An arginine, long and positively charged, stood out among the leucines and isoleucines on a largely helical face of the target, the ParE toxin of a type II toxin-antitoxin system (parDE) from Bacteroidota.

Target sequence: MKSYKIKIKDEALVDILNITDWYNERVPNLGLKFQKNTRLQINTLKHNAYSFAIRYKDVRCTLVKKFPFLIHYIIDEDNKVVNVYAIIHTSRNPKIWERKTKK

Starting binder, a 121-residue nanobody: EVQLVESGGGLVQAGGFLRLSCELRGSILSLYGIAWFRQAPGKEREFVAGMNRQTYYAEFVKGRFTISRDNAKSTVYLQMSSLKPEDTAIYFCARYLPYDAVSQPEDADYWGRGTQVTVSS

The predicted pose of the binder on its target:
Amino acid sequence: MKSYKIKIKDEALVDILNITDWYNERVPNLGLKFQKNTRLQINTLKHNAYSFAIRYKDVRCTLVKKFPFLIHYIIDEDNKVVNVYAIIHTSRNPKIWERKTKK
Amino acid sequence: EVQLVESGGGLVQAGGFLRLSCELRGSILSLYGIAWFRQAPGKEREFVAGMNRQTYYAEFVKGRFTISRDNAKSTVYLQMSSLKPEDTAIYFCARYLPYDAVSQPEDADYWGRGTQVTVSS
């Protein structure tokens, strides 16, 4: 099986941290569960990045288990890297997704 | 692109001090953890000190080294004092996601090229 290196863009990391803080402010330790599940789902992309369809342009999405957030990523096949660009709530308008993840 | 650039190494007499710098380029330092490792000739790379929300030190440091960061300069420092010949090594910095343990070399996502520290007796 192909194995990819994961690169998380600064903006995606900011998304993760902001969502973590948001959940922790409302329910103790819930943001930590969100962060753990996000880390776990991102790590699966080392081996299954092609398992999720392209949703717009060259960006693929996969769901954070048990949370309403999508991980937006692009595969750089030449360098064997999965670039994670954003973590966005599933209810956000798809046109906003395209603007937020423009190269 | 993301780069870690070490500097501040050199030759120093035993008992002396040095301040190593690790500049993170192409990224926002405050989002990440940073650790220092060292490698002497013929030896394995070993953890020296690291920081994310907290600071961590290897046992052999025994209060002789202090790690700090300056986010405005995008730089993490290793202040080394009471240097011993045993501290002679190439010192590397490494970057970590904030939720990774900073003492595990396999968890680092970027490494610097290192800076030589030589402590003469």

All structures and binding outcomes described here were computed rather than measured. Residues are numbered sequentially along each chain, without an antibody numbering scheme. Every substitution was made in the best binder so far, called the working design. Initially this was the starting nanobody, which could not be placed reliably on ParE.

## Variant 1: L31I

L31I, in CDR1, diminished predicted affinity compared with the working design. Neither leucine nor its β-branched isomer gave a dependable complex, so contacts could not explain the decline.

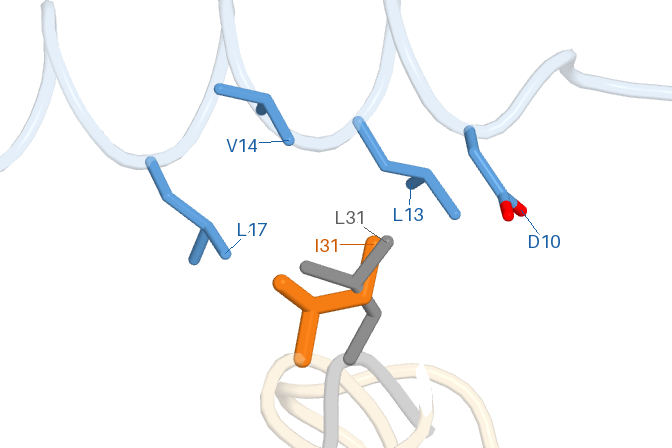
L31I near target D10, L13, V14 and L17, with the old side chain gray, the new one orange and the target's residues blue. The close-ups each come from a single predicted structure, whose polar contacts are dashed; the text goes by what most predictions agree on, which may be fewer bonds.

## Variant 2: I28R + P98F

I28R + P98F brought a predicted gain in complex formation and became the working design. A defined pose emerged, with F98 in CDR3 lying against target I8, I16, T38 and R39, while R28 in CDR1 only grazed target D10. An aromatic ring suited this patch of aliphatic groups, including the arginine's stem, although neither substitution was tested alone.

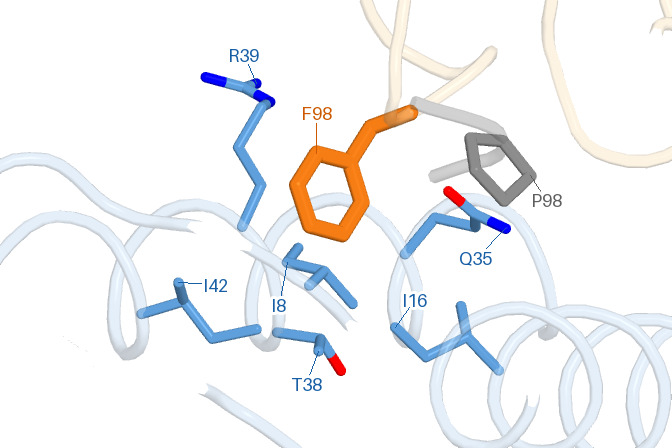
P98F among target I8, I16, Q35, T38, R39 and I42, with the old binder superimposed on the new pose.

## Variant 3: Y99L

Relative to the working design, Y99L made the modelled interaction neither stronger nor weaker. This CDR3 tyrosine had touched target L17, T20, L32 and Q35. Leucine kept only L32 and Q35, including the backbone hydrogen bond to Q35, which suggested that the ring's extra reach was dispensable. Y99 stayed.

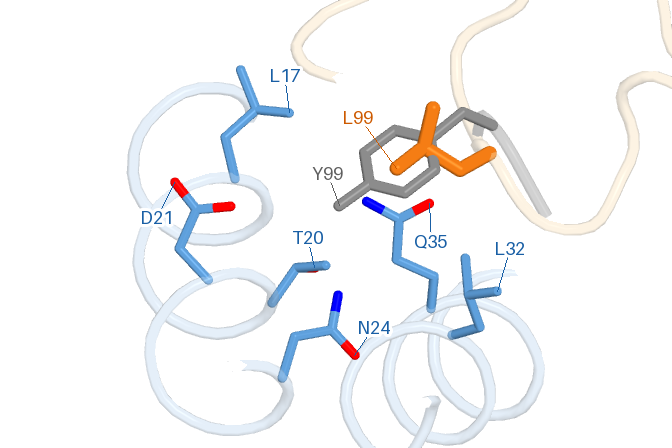
Y99L beside target L17, T20, L32 and Q35.

## Variant 4: Y110D

Predicted binding deteriorated after Y110D. The CDR3 tyrosine had made no persistent contact with ParE, yet with aspartate the pose became uncertain. The ring may have supported the loop from within the nanobody.

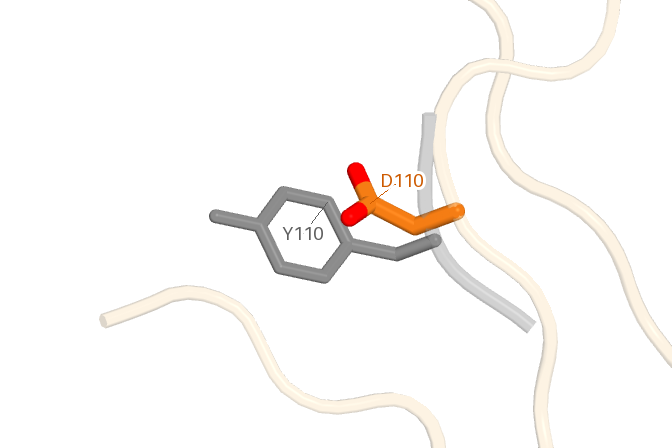
Y110D, with no target residue near enough to show.

## Variant 5: D100G

In predicted binding, the D100G variant was essentially unchanged, and it was not kept. D100 in CDR3 had rested against target Q35 and K36 and formed a salt bridge with R39. Glycine gave up these contacts, and the pose shifted. Binder R53 lost its packing against target D21, as did binder F98 against target I8 and R39. In apparent compensation, binder Y32 hydrogen-bonded to target D10, and binder L97 and F98 settled against target L13.

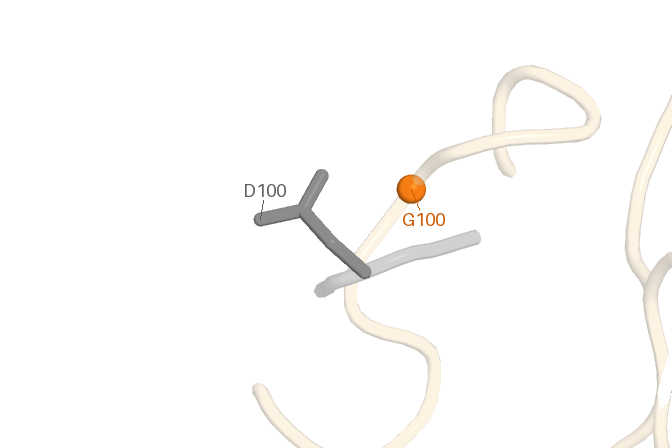
D100G, with the old binder overlaid on the new pose and no target residue in range.

## Variant 6: S30M + D100Q

S30M + D100Q roughly retained the working design's predicted affinity and was not adopted. Methionine in CDR1, like serine, merely brushed target L17. Neutral glutamine lost the aspartate's contacts, and the binder shifted with the same gains and losses elsewhere as for D100G.

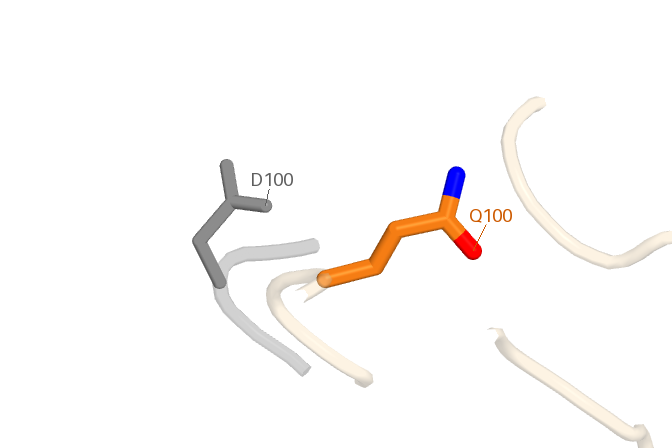
D100Q, with the old binder superimposed on the new pose and no target residue close enough to draw.

## Variant 7: L97E

The computed consequence of L97E was a gain in complex formation, and it joined the working design. Leucine in CDR3 had scarcely reached target I8 and L13, whereas glutamate packed against both. A charged residue was an unusual partner for these hydrophobic groups, but its methylenes may have supplied the packing while its carboxylate remained solvated.

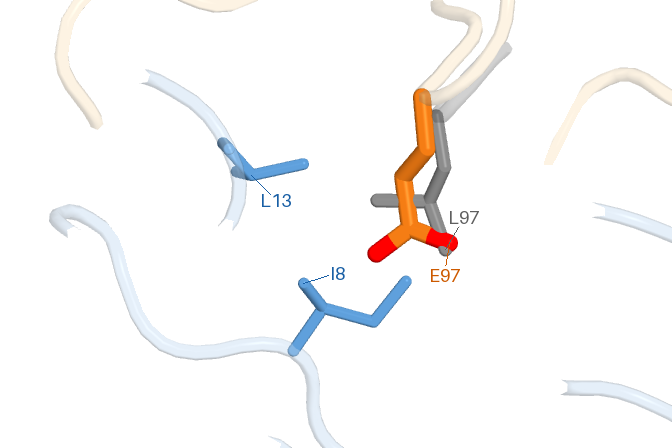
L97E next to target I8 and L13.

## Variant 8: S27L + Y99L

Relative to the working design, S27L + Y99L made the predicted interaction far weaker. No reliable pose remained, although S27 in CDR1 had lacked any lasting target contact. The earlier tolerance of Y99L cast suspicion on S27L, but this pair alone could not separate their effects.

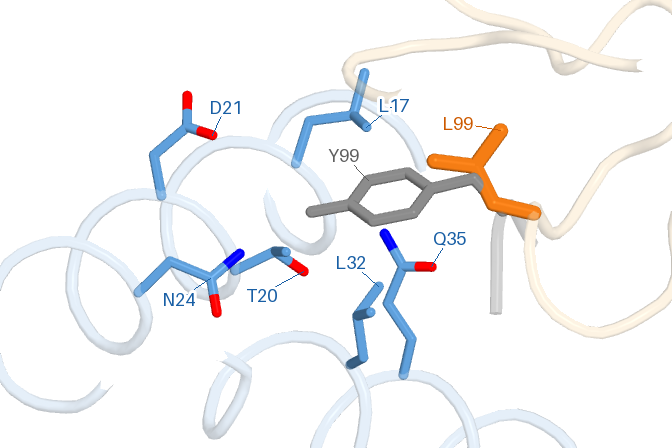
Y99L, from the paired substitution, near target L17, T20, L32 and Q35.

## Variant 9: Y32R

Modelled binding deteriorated sharply after Y32R in CDR1. Arginine preserved the tyrosine's contact with target L13 and added a salt bridge to target D10 and a hydrogen bond to the backbone of I8. The pose shifted, however: binder S27 and R28 engaged target D10, binder L31 left it, and R53 in CDR2 lost its packing and salt bridge with target D21. Attractive local bonds apparently cost more elsewhere than they returned.

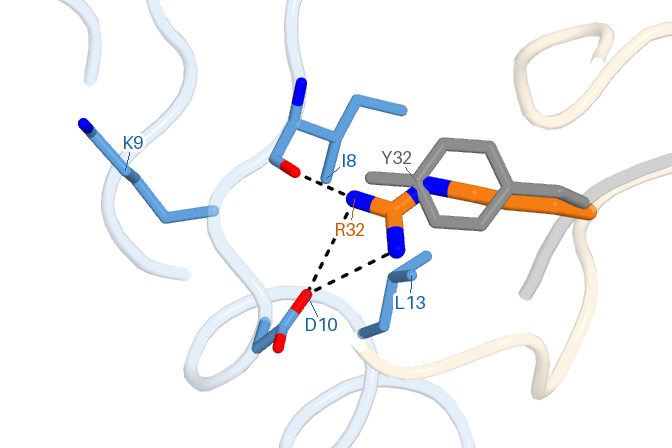
Y32R near target I8, K9, D10 and L13, with the old binder overlaid on the new pose.

## Variant 10: S27L

In predicted binding, the S27L variant was severely impaired. The nanobody could no longer be placed with confidence, so this substitution alone sufficed to reproduce the loss in variant 8. Target contacts offered no explanation, though CDR1 may have needed a small or polar residue here to hold its shape.

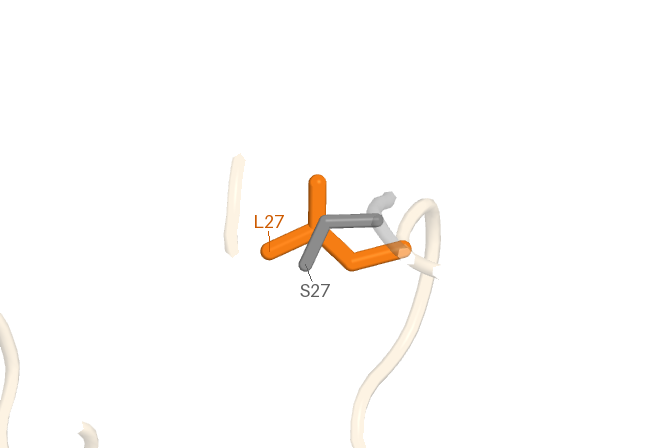
S27L, superimposed on the earlier design's pose, with no target residue nearby.

## Variant 11: Y99L

Y99L, now alongside E97, left predicted affinity about level with the working design and again was not kept. Leucine held only the packing and backbone hydrogen bond with target Q35, reinforcing the inference that the main chain mattered more here than the ring.

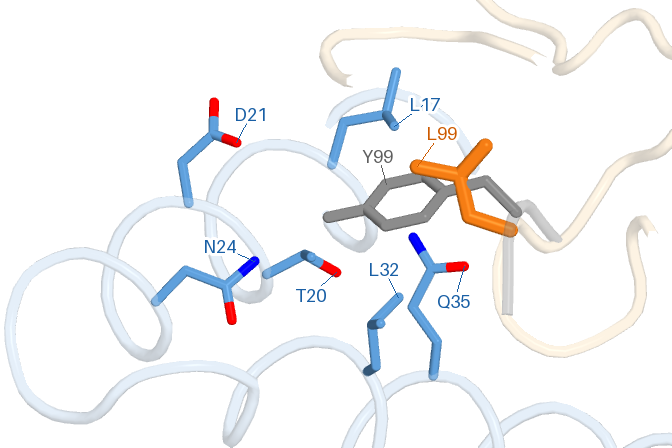
Y99L with target L17, T20, D21, N24, L32 and Q35.

## Variant 12: D100T

D100T caused a large loss in predicted complex formation. Neutral, β-branched threonine could not replace the salt bridge to target R39, and no trustworthy pose emerged. Glycine and glutamine had been tolerated before L97E, so either threonine's shape or the changed background might have been responsible.

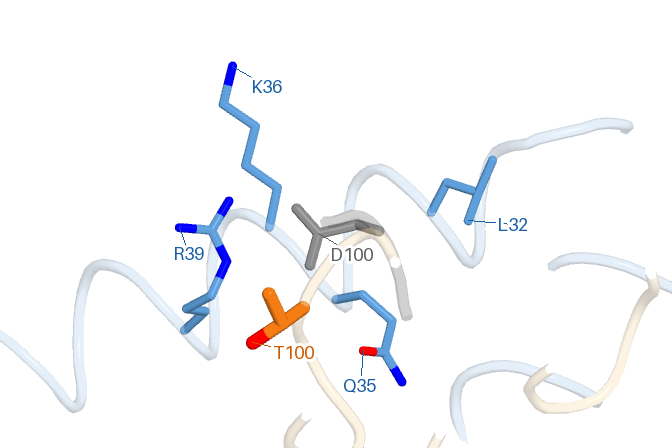
D100T, overlaid on the earlier design's pose, near target L32, Q35, K36 and R39.

## Variant 13: L31F

Compared with the working design, L31F made the computed interaction much weaker. Leucine had nestled against target D10 and L13, whereas phenylalanine left the complex poorly defined. Together with L31I, this suggested that leucine's shape mattered beyond its hydrophobicity.

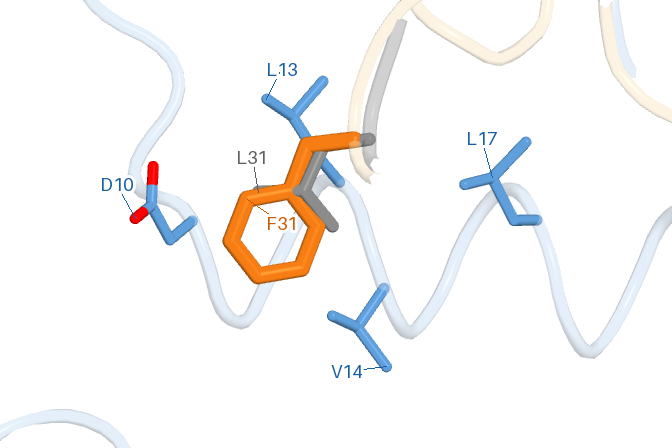
L31F, placed on the earlier design's pose, beside target D10, L13, V14 and L17.

## Variant 14: Y99M

Predicted binding improved after Y99M, which entered the working design. Methionine kept the backbone hydrogen bond to target Q35 but gave up the tyrosine's packing. Binder R53 and Y56, both in CDR2, now touched target L17 and L32, respectively. A flexible, unbranched side chain may have let CDR2 settle in a way that neither tyrosine nor leucine allowed.

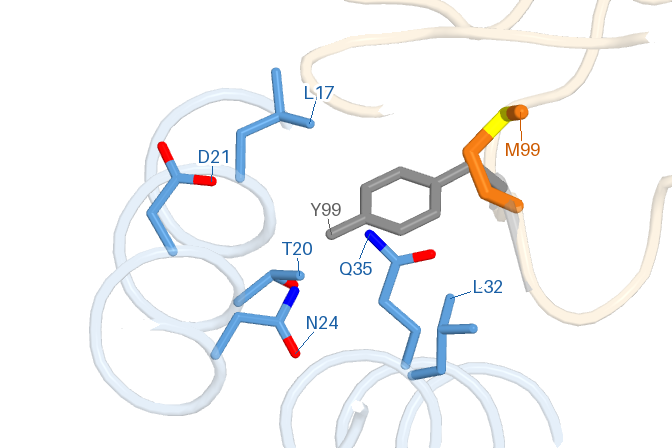
Y99M near target L17, T20, L32 and Q35.

## Variant 15: D100Q

The D100Q variant was greatly impaired in expected binding. Without the charge that had paired with target R39, no convincing pose remained. The same substitution had been tolerated alongside S30M, before L97E and Y99M. Perhaps the shifted pose available then was no longer favorable, leaving the binder dependent on the salt bridge.

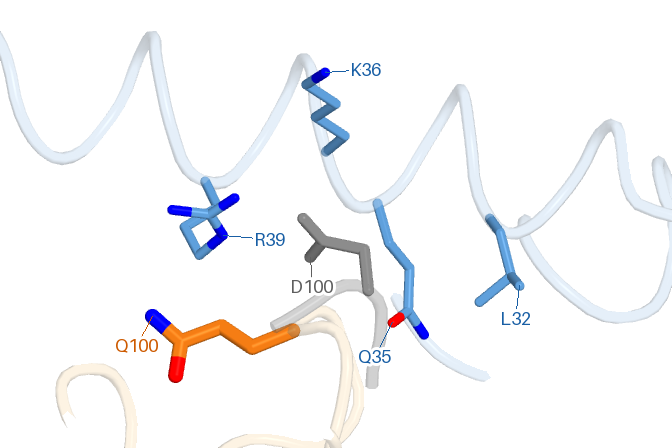
D100Q, superimposed on the earlier design's pose, beside target L32, Q35, K36 and R39.

## Variant 16: A101D

A101D greatly diminished predicted affinity. Alanine in CDR3 had sat against target R39, and with aspartate the placement became unreliable. Despite the nearby positive charge, a larger acidic group may have crowded the site or repelled the binder's own D100.

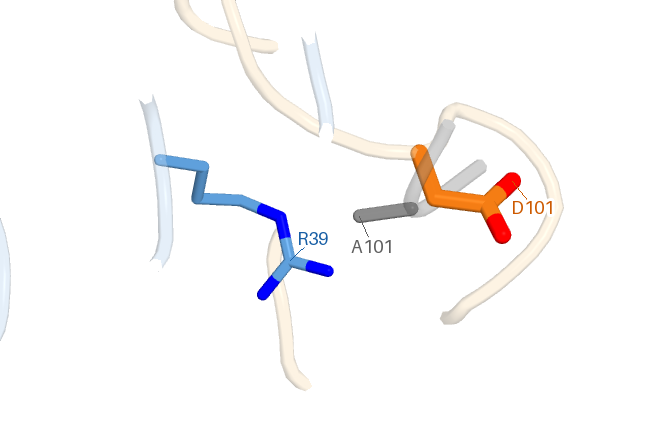
A101D, overlaid on the earlier design's pose, next to target R39.

## The final design and the target's preferences

The best design was variant 14, carrying I28R + L97E + P98F + Y99M. It had a confidently modelled interface and far better predicted binding than the start.

Final sequence: EVQLVESGGGLVQAGGFLRLSCELRGSRLSLYGIAWFRQAPGKEREFVAGMNRQTYYAEFVKGRFTISRDNAKSTVYLQMSSLKPEDTAIYFCARYEFMDAVSQPEDADYWGRGTQVTVSS

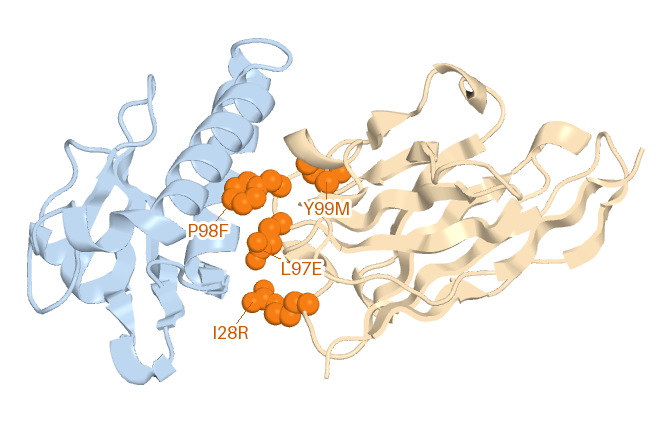
The final complex, with the target pale blue, the binder pale orange and side chains that differ from the start as orange spheres.

The predictions favored an interface centered on binder residues 97 to 101: glutamate at 97 against target I8 and L13, and phenylalanine at 98 against target I8, I16, Q35, T38 and R39. Position 99 did best as a flexible methionine, with its backbone bonded to target Q35. Aspartate at 100 and a small alanine at 101 met target R39 through charge and close packing.

Around this core, the favored design placed L31 and Y32 against target L13 and Y56 against target L32. Polar contacts joined binder R53 to target N18 and D21, and binder Q54 to target N24, although CDR2 was never varied.

The predictions argued against isoleucine or phenylalanine at binder position 31, arginine at 32, aspartate at 101, and replacing D100 in the later designs. They also disfavored S27L and Y110D, showing that a residue without steady target contacts was not necessarily free to change.